# Redesigning a minibinder for a Cohnella leucine rich repeat protein

The target is a leucine rich repeat (LRR) protein from Cohnella.

Target sequence: MLIRKKPVAKRVGTKAVNPFLELFAGTNFTGTSRRLRGSLGIRNLTSVGLNNTIESLRFTTAAGLTGTVVLFEGTGYSGDFVKFNPTASIPDLSVLNFDNQASSLVVSSLALSDAEIATIQESGTDLAEVLRKIRAARARRGGRRGR

Starting minibinder sequence: MSKFKKLAKEMAKNPKIMEEIAKDEKLLDEFLAYIDSKKGAKEFVKAIKKALKEISDMSEEDMLWNVLSPGFTPEVADELVDKVLERANQ

Here is the predicted structure of the unmutated complex.
Amino acid sequence: MLIRKKPVAKRVGTKAVNPFLELFAGTNFTGTSRRLRGSLGIRNLTSVGLNNTIESLRFTTAAGLTGTVVLFEGTGYSGDFVKFNPTASIPDLSVLNFDNQASSLVVSSLALSDAEIATIQESGTDLAEVLRKIRAARARRGGRRGR
Amino acid sequence: MSKFKKLAKEMAKNPKIMEEIAKDEKLLDEFLAYIDSKKGAKEFVKAIKKALKEISDMSEEDMLWNVLSPGFTPEVADELVDKVLERANQ
């Protein structure tokens, strides 16, 4: 017997704050699509059926929240990359010379700098741990200075 | 061993499989009953983690969401993932 429970009793607002990414195999948000919620990394897009097929994307967060999606040319977050902040609606990645180029990706709730992305590329380790270190480094630099 | 455990690897790679399950009322009822059971939930979570272990840095919650969401609205997918994890950890 399935009993209807309150679906989100655990954490108020948690799912509303997570980044949301839509990836499309065709331009103008057409073709096979994949929806990805939350902070995540995919080291090899070929293994999830998205191998070099991404031609358009949408990337959103809840209002006022930060985020970054990074598409990497190589597997394991390697090679050249392009990044987008929310809200992004990219109907044709070929305008950026990145259509069908992505082999890995990262979605973060942080507004990642290029230097922070380079740290992710050098790590090759647990993405959650690297992001935790990035957050800690930001706090030490006084990201709240002048409030 | 449930047929859904054997499908888990392919479900991770092909969103159309979950879409087709969701369109077939009988198959959907069987699937929902499978993942609502403690044994089925544990098997499914383990199979999805194995299928995605080598190629993704996703959380367990997001792995399940990625596989299940093609069949549902985002809100229903959220609810289903929460229930599967609850069952698997009991």
């Amino acid at each position: 017997m399935l009993i209807r429970k309150k679906p989100v009793a655990k954490r108020v607002g948690t799912k509303a704050v997570n980044p949301f990414l839509e990836l499309f195999a065709g331009t103008n948000f057409t073709g096979t699509s994949r929806r990805l919620r939350g902070s995540l990394g995919i080291r090899n897009l070929t293994s999830v059926g998205l191998n070099n097929t991404i031609e358009s994307l949408r990337f959103t967060t809840a209002a006022g929240l930060t985020g970054t999606v990074v598409l990497f040319e190589g597997t394991g977050y390697s090679g050249d990359f392009v990044k987008f902040n929310p809200t992004a609606s990219i109907p044709d990645l070929s305008v950026l010379n990145f259509d069908n180029q992505a082999s890995s990706l990262v979605v973060s709730s942080l507004a990642l700098s290029d230097a922070e992305i380079a740290t992710i590329q050098e790590s090759g380790t647990d993405l959650a741990e690297v992001l935790r270190k990035i957050r800690a480094a930001r706090a030490r630099r006084g990201g709240r200075r002048g409030r | 061993m449930s047929k859904f455990k054997k499908l888990a690897k392919e479900m991770a790679k092909n969103p159309k499989i979950m879409e087709e399950i969701a369109k077939d009322e009988k198959l959907l009822d069987e699937f929902l009953a499978y993942i609502d059971s403690k044994k089925g939930a544990k098997e499914f979570v383990k199979a999805i983690k194995k299928a995605l272990k080598e190629i993704s840095d996703m959380s367990e919650e997001d792995m399940l969401w990625n596989v299940l969401s093609p069949g549902f609205t985002p809100e229903v997918a959220d609810e289903l993932v929460d229930k599967v994890l609850e069952r698997a950890n009991q």

Every structure and outcome here is a computed view of the interface, and none comes from the lab.

Design 1. The starting binder, our first reference, receives Glu61 to Gln and Asp78 to Tyr. Glu61, in helix 5, forms salt bridges with target Lys15 and Arg37, while Asp78, in helix 6, touches that lysine and pairs with that arginine. The result is flagged as probably looser than the reference. It cannot be placed reliably on the target, perhaps because it has less negative charge facing a basic patch.

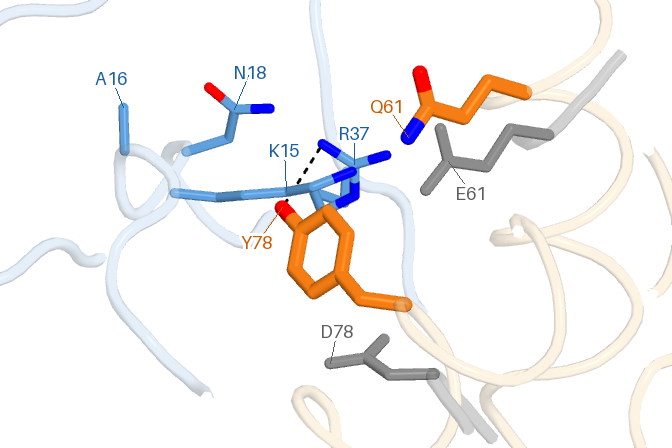
Binder Glu61 to Gln and Asp78 to Tyr near target Lys15 and Arg37, with old side chains gray, new ones orange and target residues blue. These views use one predicted model apiece and draw its polar contacts as dashes; the text counts only contacts that most of the models share.

Design 2. Binder Glu79 to Asp shortens a helix 6 side chain that has no consistent partner on the target. Following this replacement, the target is expected to be bound about as well as by the reference. Asp79 keeps the charge and finds no partner either, which may explain the tie. Glu79 stays.

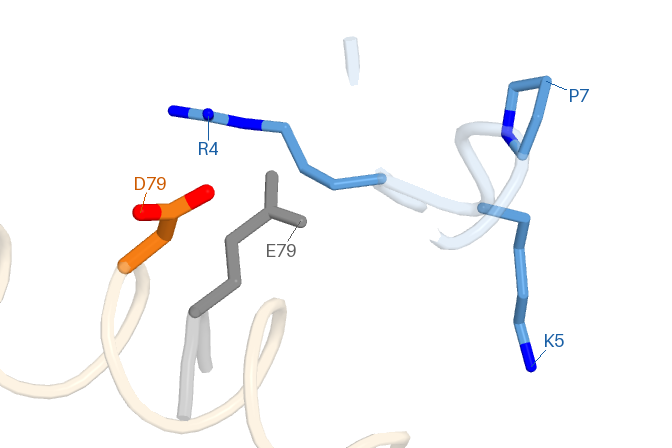
Binder Glu79 to Asp, with target Arg4, Lys5 and Pro7.

Design 3. Met58 to Asn changes a binder loop residue that rests against target Leu40. Once it is made, the binder is predicted to hold the target far more tightly. Asn58 keeps that contact and hydrogen bonds to the backbone of target Ser39. Nearby, binder Glu54 gains a backbone hydrogen bond and a salt bridge with target Arg43, so the short amide may help settle the whole loop. This becomes the reference.

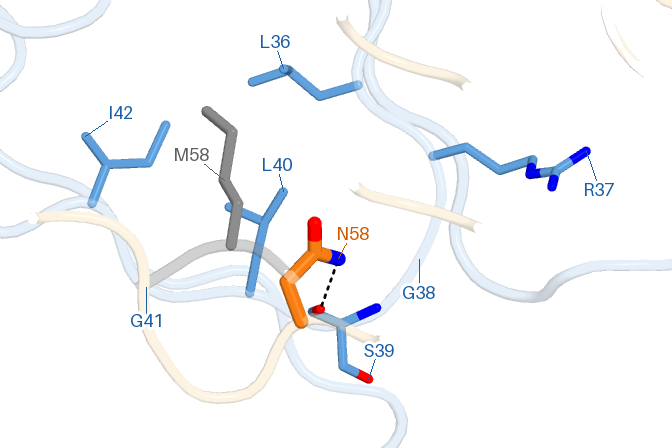
Binder Met58 to Asn beside target Ser39 and Leu40.

Design 4. The binder takes Lys16 to Met, Glu54 to Pro and Asn66 to Asp. Lys16 grazes target Thr32, Glu54 engages target Arg43 and Ser47, and Asn66, in helix 5, touches target Leu36 and hydrogen bonds to the Arg37 backbone. Benchmarked against the reference, this design ranks far lower for predicted binding. No dependable complex emerges. Proline lacks a backbone NH and aspartate lacks a side-chain donor, so either could break a hydrogen bond.

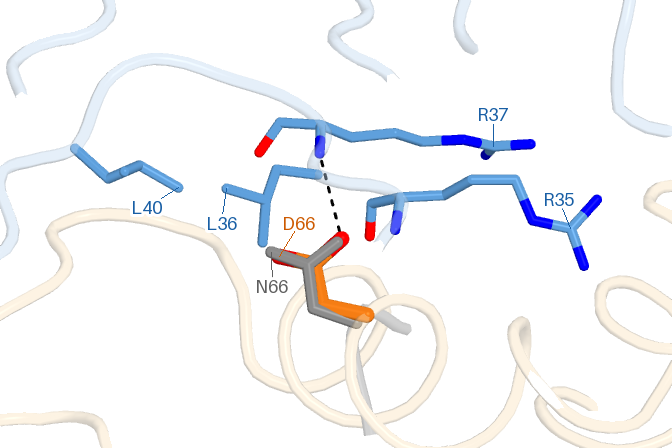
Binder Asn66 to Asp beside target Leu36 and Arg37.

Design 5. Next come binder Lys13 to Gln, Glu54 to Met and Glu79 to Thr. Lys13, in helix 1, skims the target around Val48, Glu54 holds target Arg43, and Glu79 pairs with target Lys6 in this reference. The combination seems strongly unfavorable to predicted binding. Gln13 gains a backbone hydrogen bond with target Val48, but Met54 disengages and neighboring loop contacts vanish. Losing those and both acids' salt bridges probably outweighs the gain.

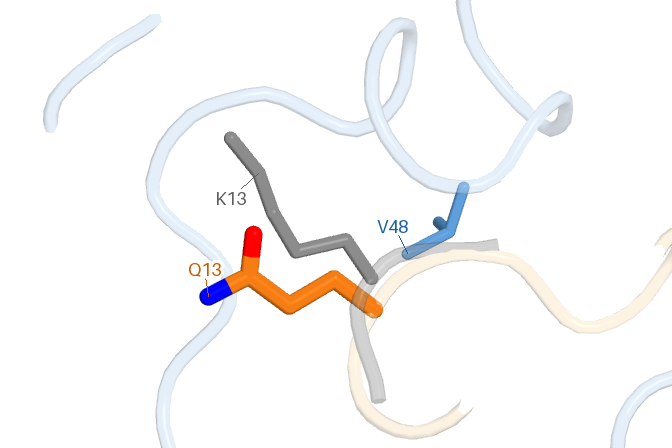
Binder Lys13 to Gln at target Val48, with the old binder overlaid on the new pose.

Design 6. Binder Asp78 to Leu puts a hydrocarbon of similar size in place of the acid that meets target Lys15 and Arg37. Think of it as a large downgrade to predicted binding. Leu78 only brushes the arginine, and binder Glu54 loses its backbone bond to target Arg43. Because the replacement comes alone, it is good evidence that the salt bridge at position 78 matters.

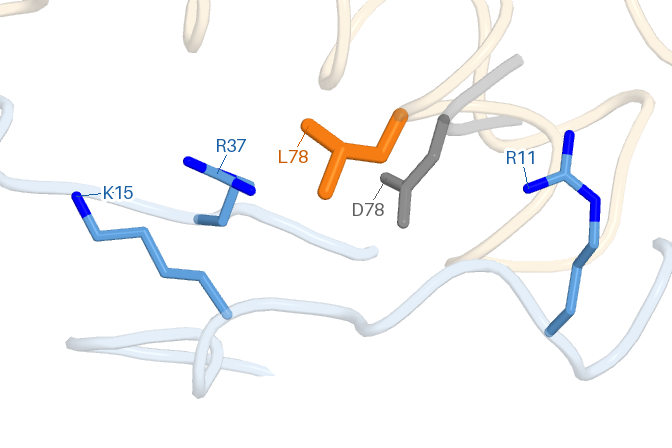
Binder Asp78 to Leu among target Arg11, Lys15 and Arg37.

Design 7. This binder combines Ala12 to Ser, Ala22 to Met and Asp62 to Lys. The Ala12 backbone hydrogen bonds to target Arg34, Ala22 has no regular contact, and Asp62 pairs with target Arg37. The trio is flagged as probably much looser than the reference. Its placement is too uncertain to read contacts from, though a positive lysine facing an arginine is a plausible culprit.

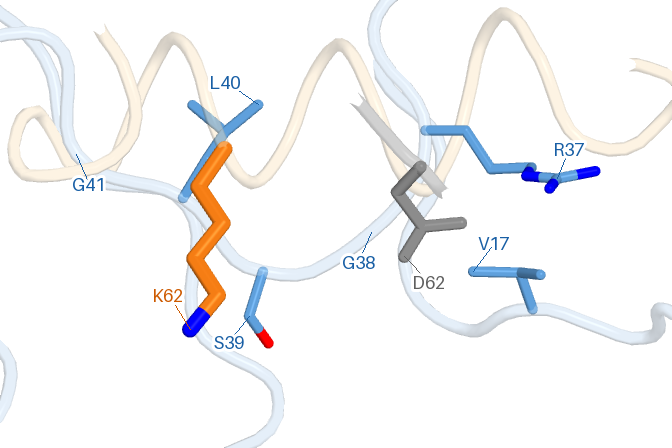
Binder Asp62 to Lys near target Arg37 and Gly38, with the variant overlaid on the earlier pose.

Design 8. Binder Ile55 to Met, Asn58 to Gln and Asn66 to Gln each lengthen a side chain. Ile55 lies against target Ile42, and the asparagines bond to the target backbone at Ser39 and Arg37. Following these replacements, the target is predicted to be bound less well than by the reference. Met55 adds target Leu40 and Gln66 reaches target Arg34, but both bonds to the backbone disappear. Glutamine may be too long to preserve them.

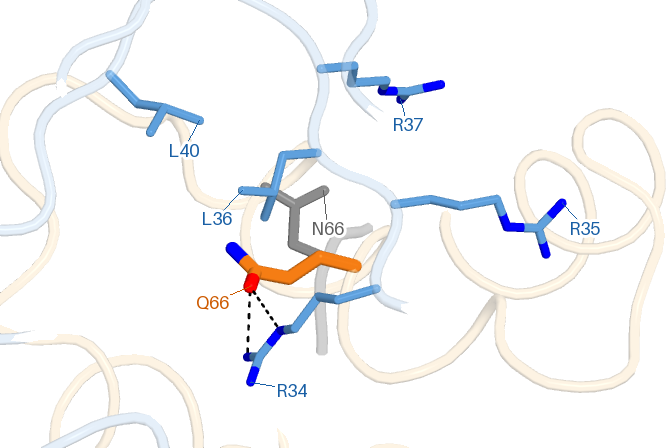
Binder Asn66 to Gln beside target Arg34, Leu36 and Arg37.

Design 9. Asp78 to Gln and Glu79 to Tyr neutralize the binder acids paired with target Arg37 and Lys6, respectively. With both in place, the modelled grip is far looser. Gln78 still hydrogen bonds to the arginine, but Tyr79 finds no lasting partner and the binder shifts. A neutral hydrogen bond may be a poor substitute for a salt bridge, although the two replacements cannot be separated here.

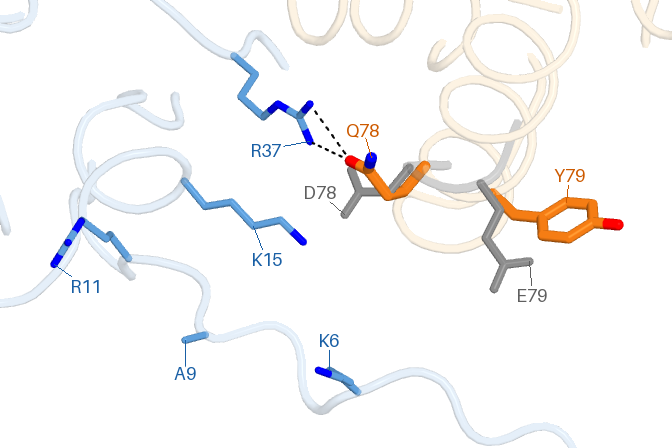
Binder Asp78 to Gln and Glu79 to Tyr, with target Lys6, Lys15 and Arg37.

Design 10. The binder receives Glu43 to Ala, Ile55 to Asp and Pro70 to Gly. Glu43 makes no stable contact, Ile55 leans on target Ile42, and Pro70 lightly meets target Arg35. Set against the reference, this design ranks lower for computed binding. The binder moves, Asp55 bonds backbone to backbone with target Gly41, and binder Glu54 leaves target Arg43 for target Asp126. Those like charges, or the flexibility of glycine, could account for the decline.

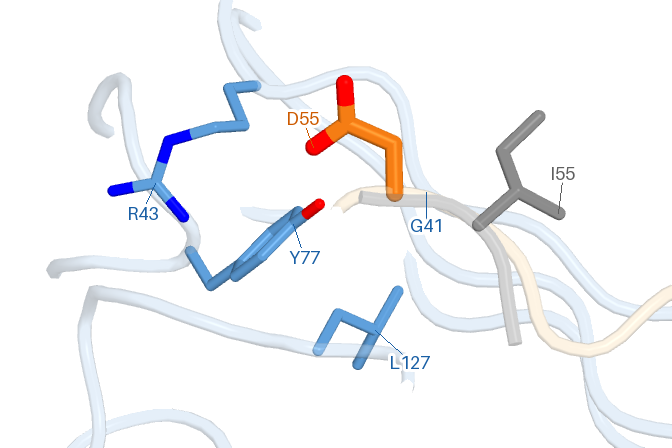
Binder Ile55 to Asp near target Gly41 and Arg43, with the old binder overlaid on the new pose.

Design 11. Binder Asp57 to Thr changes a loop residue lying against target Leu127 and Leu131, while Asn66 to Trp enlarges the residue at target Leu36 and Arg37. Together they appear highly unfavorable to modelled binding. Trp66 spreads across target Arg34, Leu36, Ile42 and Val48, but the binder shifts, and Thr57 takes over target Ser39 and Leu40 from binder Asn58. The bulky ring may gain its contacts at the cost of displacing the loop.

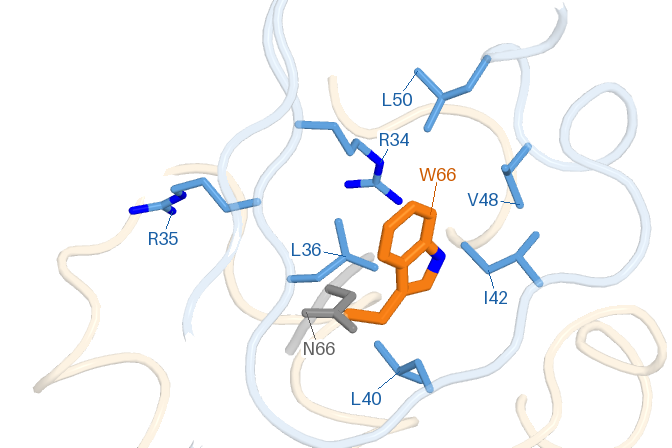
Binder Asn66 to Trp among target Arg34, Leu36, Ile42 and Val48.

Design 12. Binder Ile55 to Asp now comes alone, replacing the hydrophobic side chain beside target Ile42. Consider it neutral for predicted binding, with the reference unchanged. In a shifted pose, Asp55 gains a backbone bond with target Gly41 and a salt bridge with target Arg43, which may offset the backbone bond that binder Glu54 loses. Glu54 again approaches target Asp126, suggesting that design 10's decline involves its other replacements.

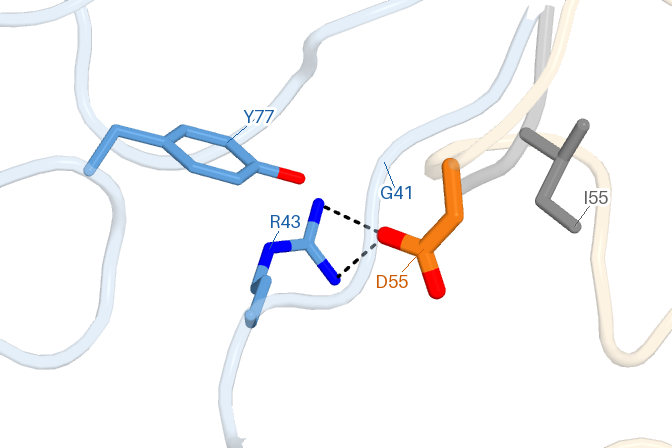
Binder Ile55 to Asp with target Gly41, Arg43 and Tyr77, the old binder superimposed on the new pose.

Design 13. Binder Asn66 to Arg puts a long, charged side chain where the amide meets target Leu36 and the Arg37 backbone. It is flagged as probably far looser than the reference. Arg66 touches target Leu36 and Val48 but gives up the hydrogen bond. A positive charge likely sits poorly on a hydrophobic patch bordered by the target's own arginines.

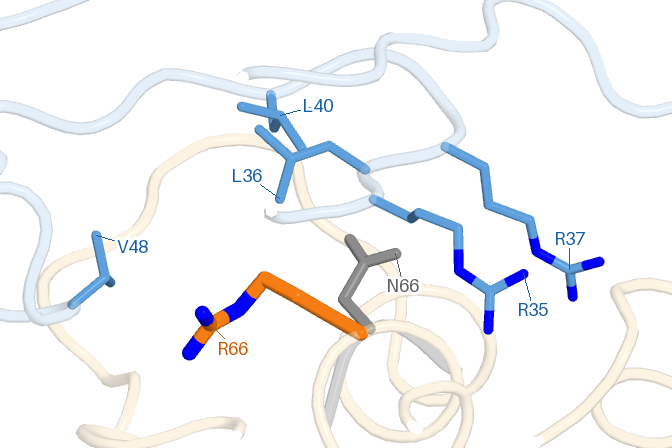
Binder Asn66 to Arg beside target Leu36, Arg37 and Val48.

Design 14. Binder Leu32 to Ile alters a helix 3 residue in glancing contact with target Arg4. After this replacement, the target is expected to be held about as well as before. Ile32 has no persistent contact, and a conservative change at the rim probably has little to disturb. The reference keeps Leu32.

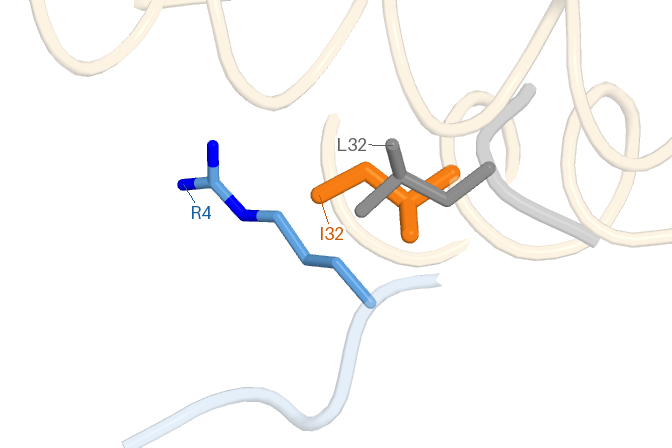
Binder Leu32 to Ile near target Arg4.

Design 15. Binder helix 6 takes Glu75 to Ile, Glu79 to Asp and Asp82 to Glu. Glu75 has no fixed partner, Glu79 pairs with target Lys6, and Asp82 with target Arg11 and Lys15. Once all three are in, the binder is predicted to attach far more loosely. It shifts, these positions retain only the Arg11 bridge, and binder Glu54 releases target Arg43. The reach of an acid may matter as well as its charge, though no replacement is isolated.

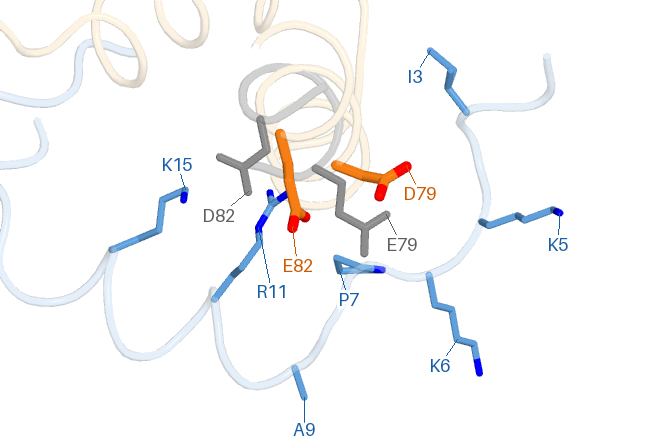
Binder Glu79 to Asp and Asp82 to Glu, with target Lys6, Arg11 and Lys15.

Design 16. The binder combines Ile55 to Asp, Ser56 to Val and Asn66 to Phe. Ile55 touches target Ile42, Ser56 hydrogen bonds with target Gly41 and Tyr77, and Asn66 meets target Leu36 and Arg37. Compared with the reference, this design ranks higher for predicted binding and replaces it. The loop slides along by one residue: Asp55 takes over the backbone bond to target Arg43 and bonds to target Ser47, Val56 covers target Ile42, and binder Asp57 pairs with the target Gly41 backbone. Phe66 lies against target Arg34, Leu36 and Val48. Since Asp55 alone is neutral, the gain probably depends on one or both hydrophobic newcomers.

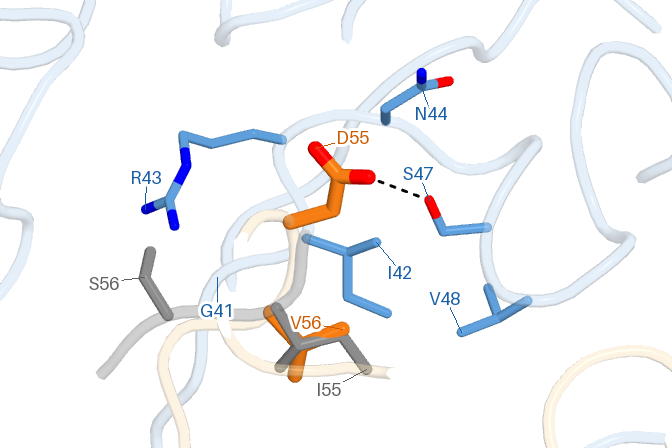
Binder Ile55 to Asp and Ser56 to Val along target Ile42, Arg43 and Ser47, with the old binder overlaid on the new pose.

Design 17. Binder Val76 to Gly removes a helix 6 side chain with no sustained target contact. It seems unfavorable to computed binding. Gly76 makes no contact either, and although binder Leu32 leaves target Ile3, the loop gains bonds, so the contacts offer no clear explanation. Glycine may simply destabilize the helix.

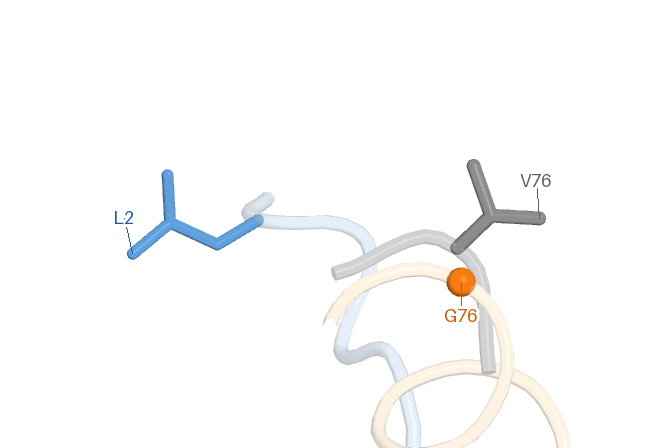
Binder Val76 to Gly, with target Leu2.

Design 18. Binder Lys13 to His accompanies Pro15 to Asn. Lys13 brushes target Arg34 and the stretch from Thr46 to Gly49, while Pro15, in helix 2, rests on target Thr32 and Arg34. Think of the pair as a major downgrade to expected binding. His13 bonds to the target Ser47 backbone, but the binder shifts, Asn15 retains only target Arg34, and binder Ala12 loses its bond to that arginine. Proline's rigidity may help hold this corner in place.

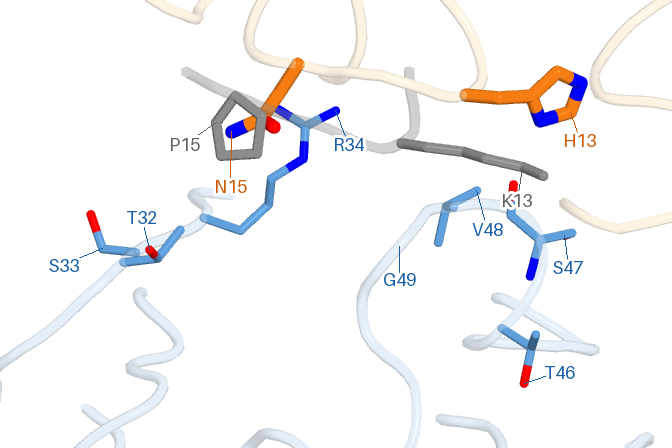
Binder Lys13 to His and Pro15 to Asn near target Thr32, Arg34 and Ser47.

Design 19. Binder Asn58 to Met changes the residue beside target Leu40, and Phe66 to Leu trims the one against target Arg34, Leu36 and Val48. The pair is flagged as probably tighter than the reference and is kept. Met58 spans target Leu40 and Ile42, while Leu66 preserves the ring's contacts and adds a hydrogen bond from its backbone to target Arg34. In the rearranged loop, Asn58 already lacks its bond to target Ser39, so a hydrophobic residue may now suit that site better. Leucine may also fit more snugly, and either could supply the gain.

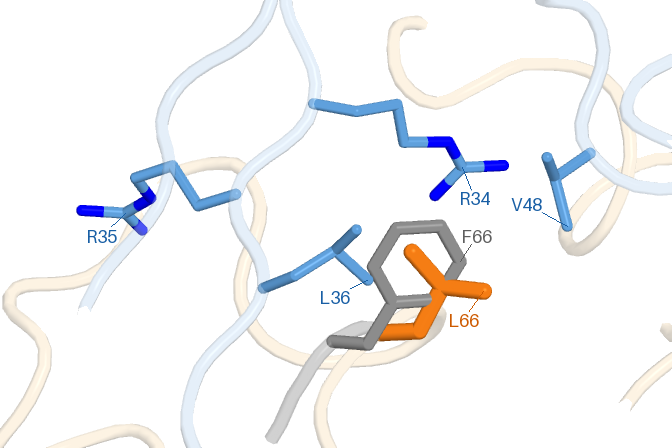
Binder Phe66 to Leu among target Arg34, Leu36 and Val48.

Design 19 is the best overall, with a confidently modelled interface and far better predicted binding than the start. Because Met58 is restored, its only net replacements are Ile55 to Asp, Ser56 to Val and Asn66 to Leu.

Final minibinder sequence: MSKFKKLAKEMAKNPKIMEEIAKDEKLLDEFLAYIDSKKGAKEFVKAIKKALKEDVDMSEEDMLWLVLSPGFTPEVADELVDKVLERANQ

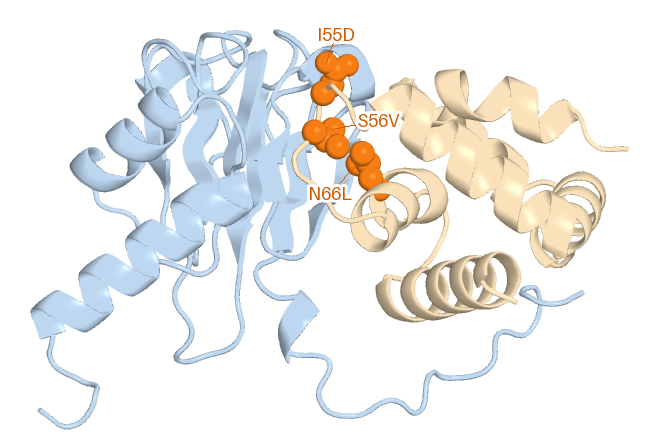
The whole final complex, with the target pale blue, the binder pale orange and side chains that differ from the start as orange spheres.

So what does this target want? The predictions favor a binder loop whose backbone pairs with target Gly41 through Asn44. In the best arrangement, binder Asp55 and Asp57 make the polar contacts, while Val56 and Met58 cover target Ile42 and Leu40. These choices appear to depend on one another: position 58 favors asparagine in the original loop, yet carries methionine in the best design.

In binder helix 5, the predictions favor a moderately sized hydrophobic residue at position 66, facing target Leu36 and Val48. Leucine and phenylalanine both appear in improved designs, always with other replacements. Arginine fares badly on its own, and aspartate, glutamine and tryptophan appear only in losing combinations. Around this site, binder Trp65 lies against target Arg35 and Arg37, binder Pro15 meets target Thr32 and Arg34, and binder backbone groups hydrogen bond to target Arg34 and Arg35.

Along binder helix 6, the predictions favor acids facing the target's basic surface, most clearly Asp78 opposite target Arg37, with Asp82 opposite target Arg11. They argue against neutralizing Asp78 or bringing positive charge near target Arg37 and, more tentatively, against putting glycine in this helix or giving up the binder's prolines at positions 15 and 70.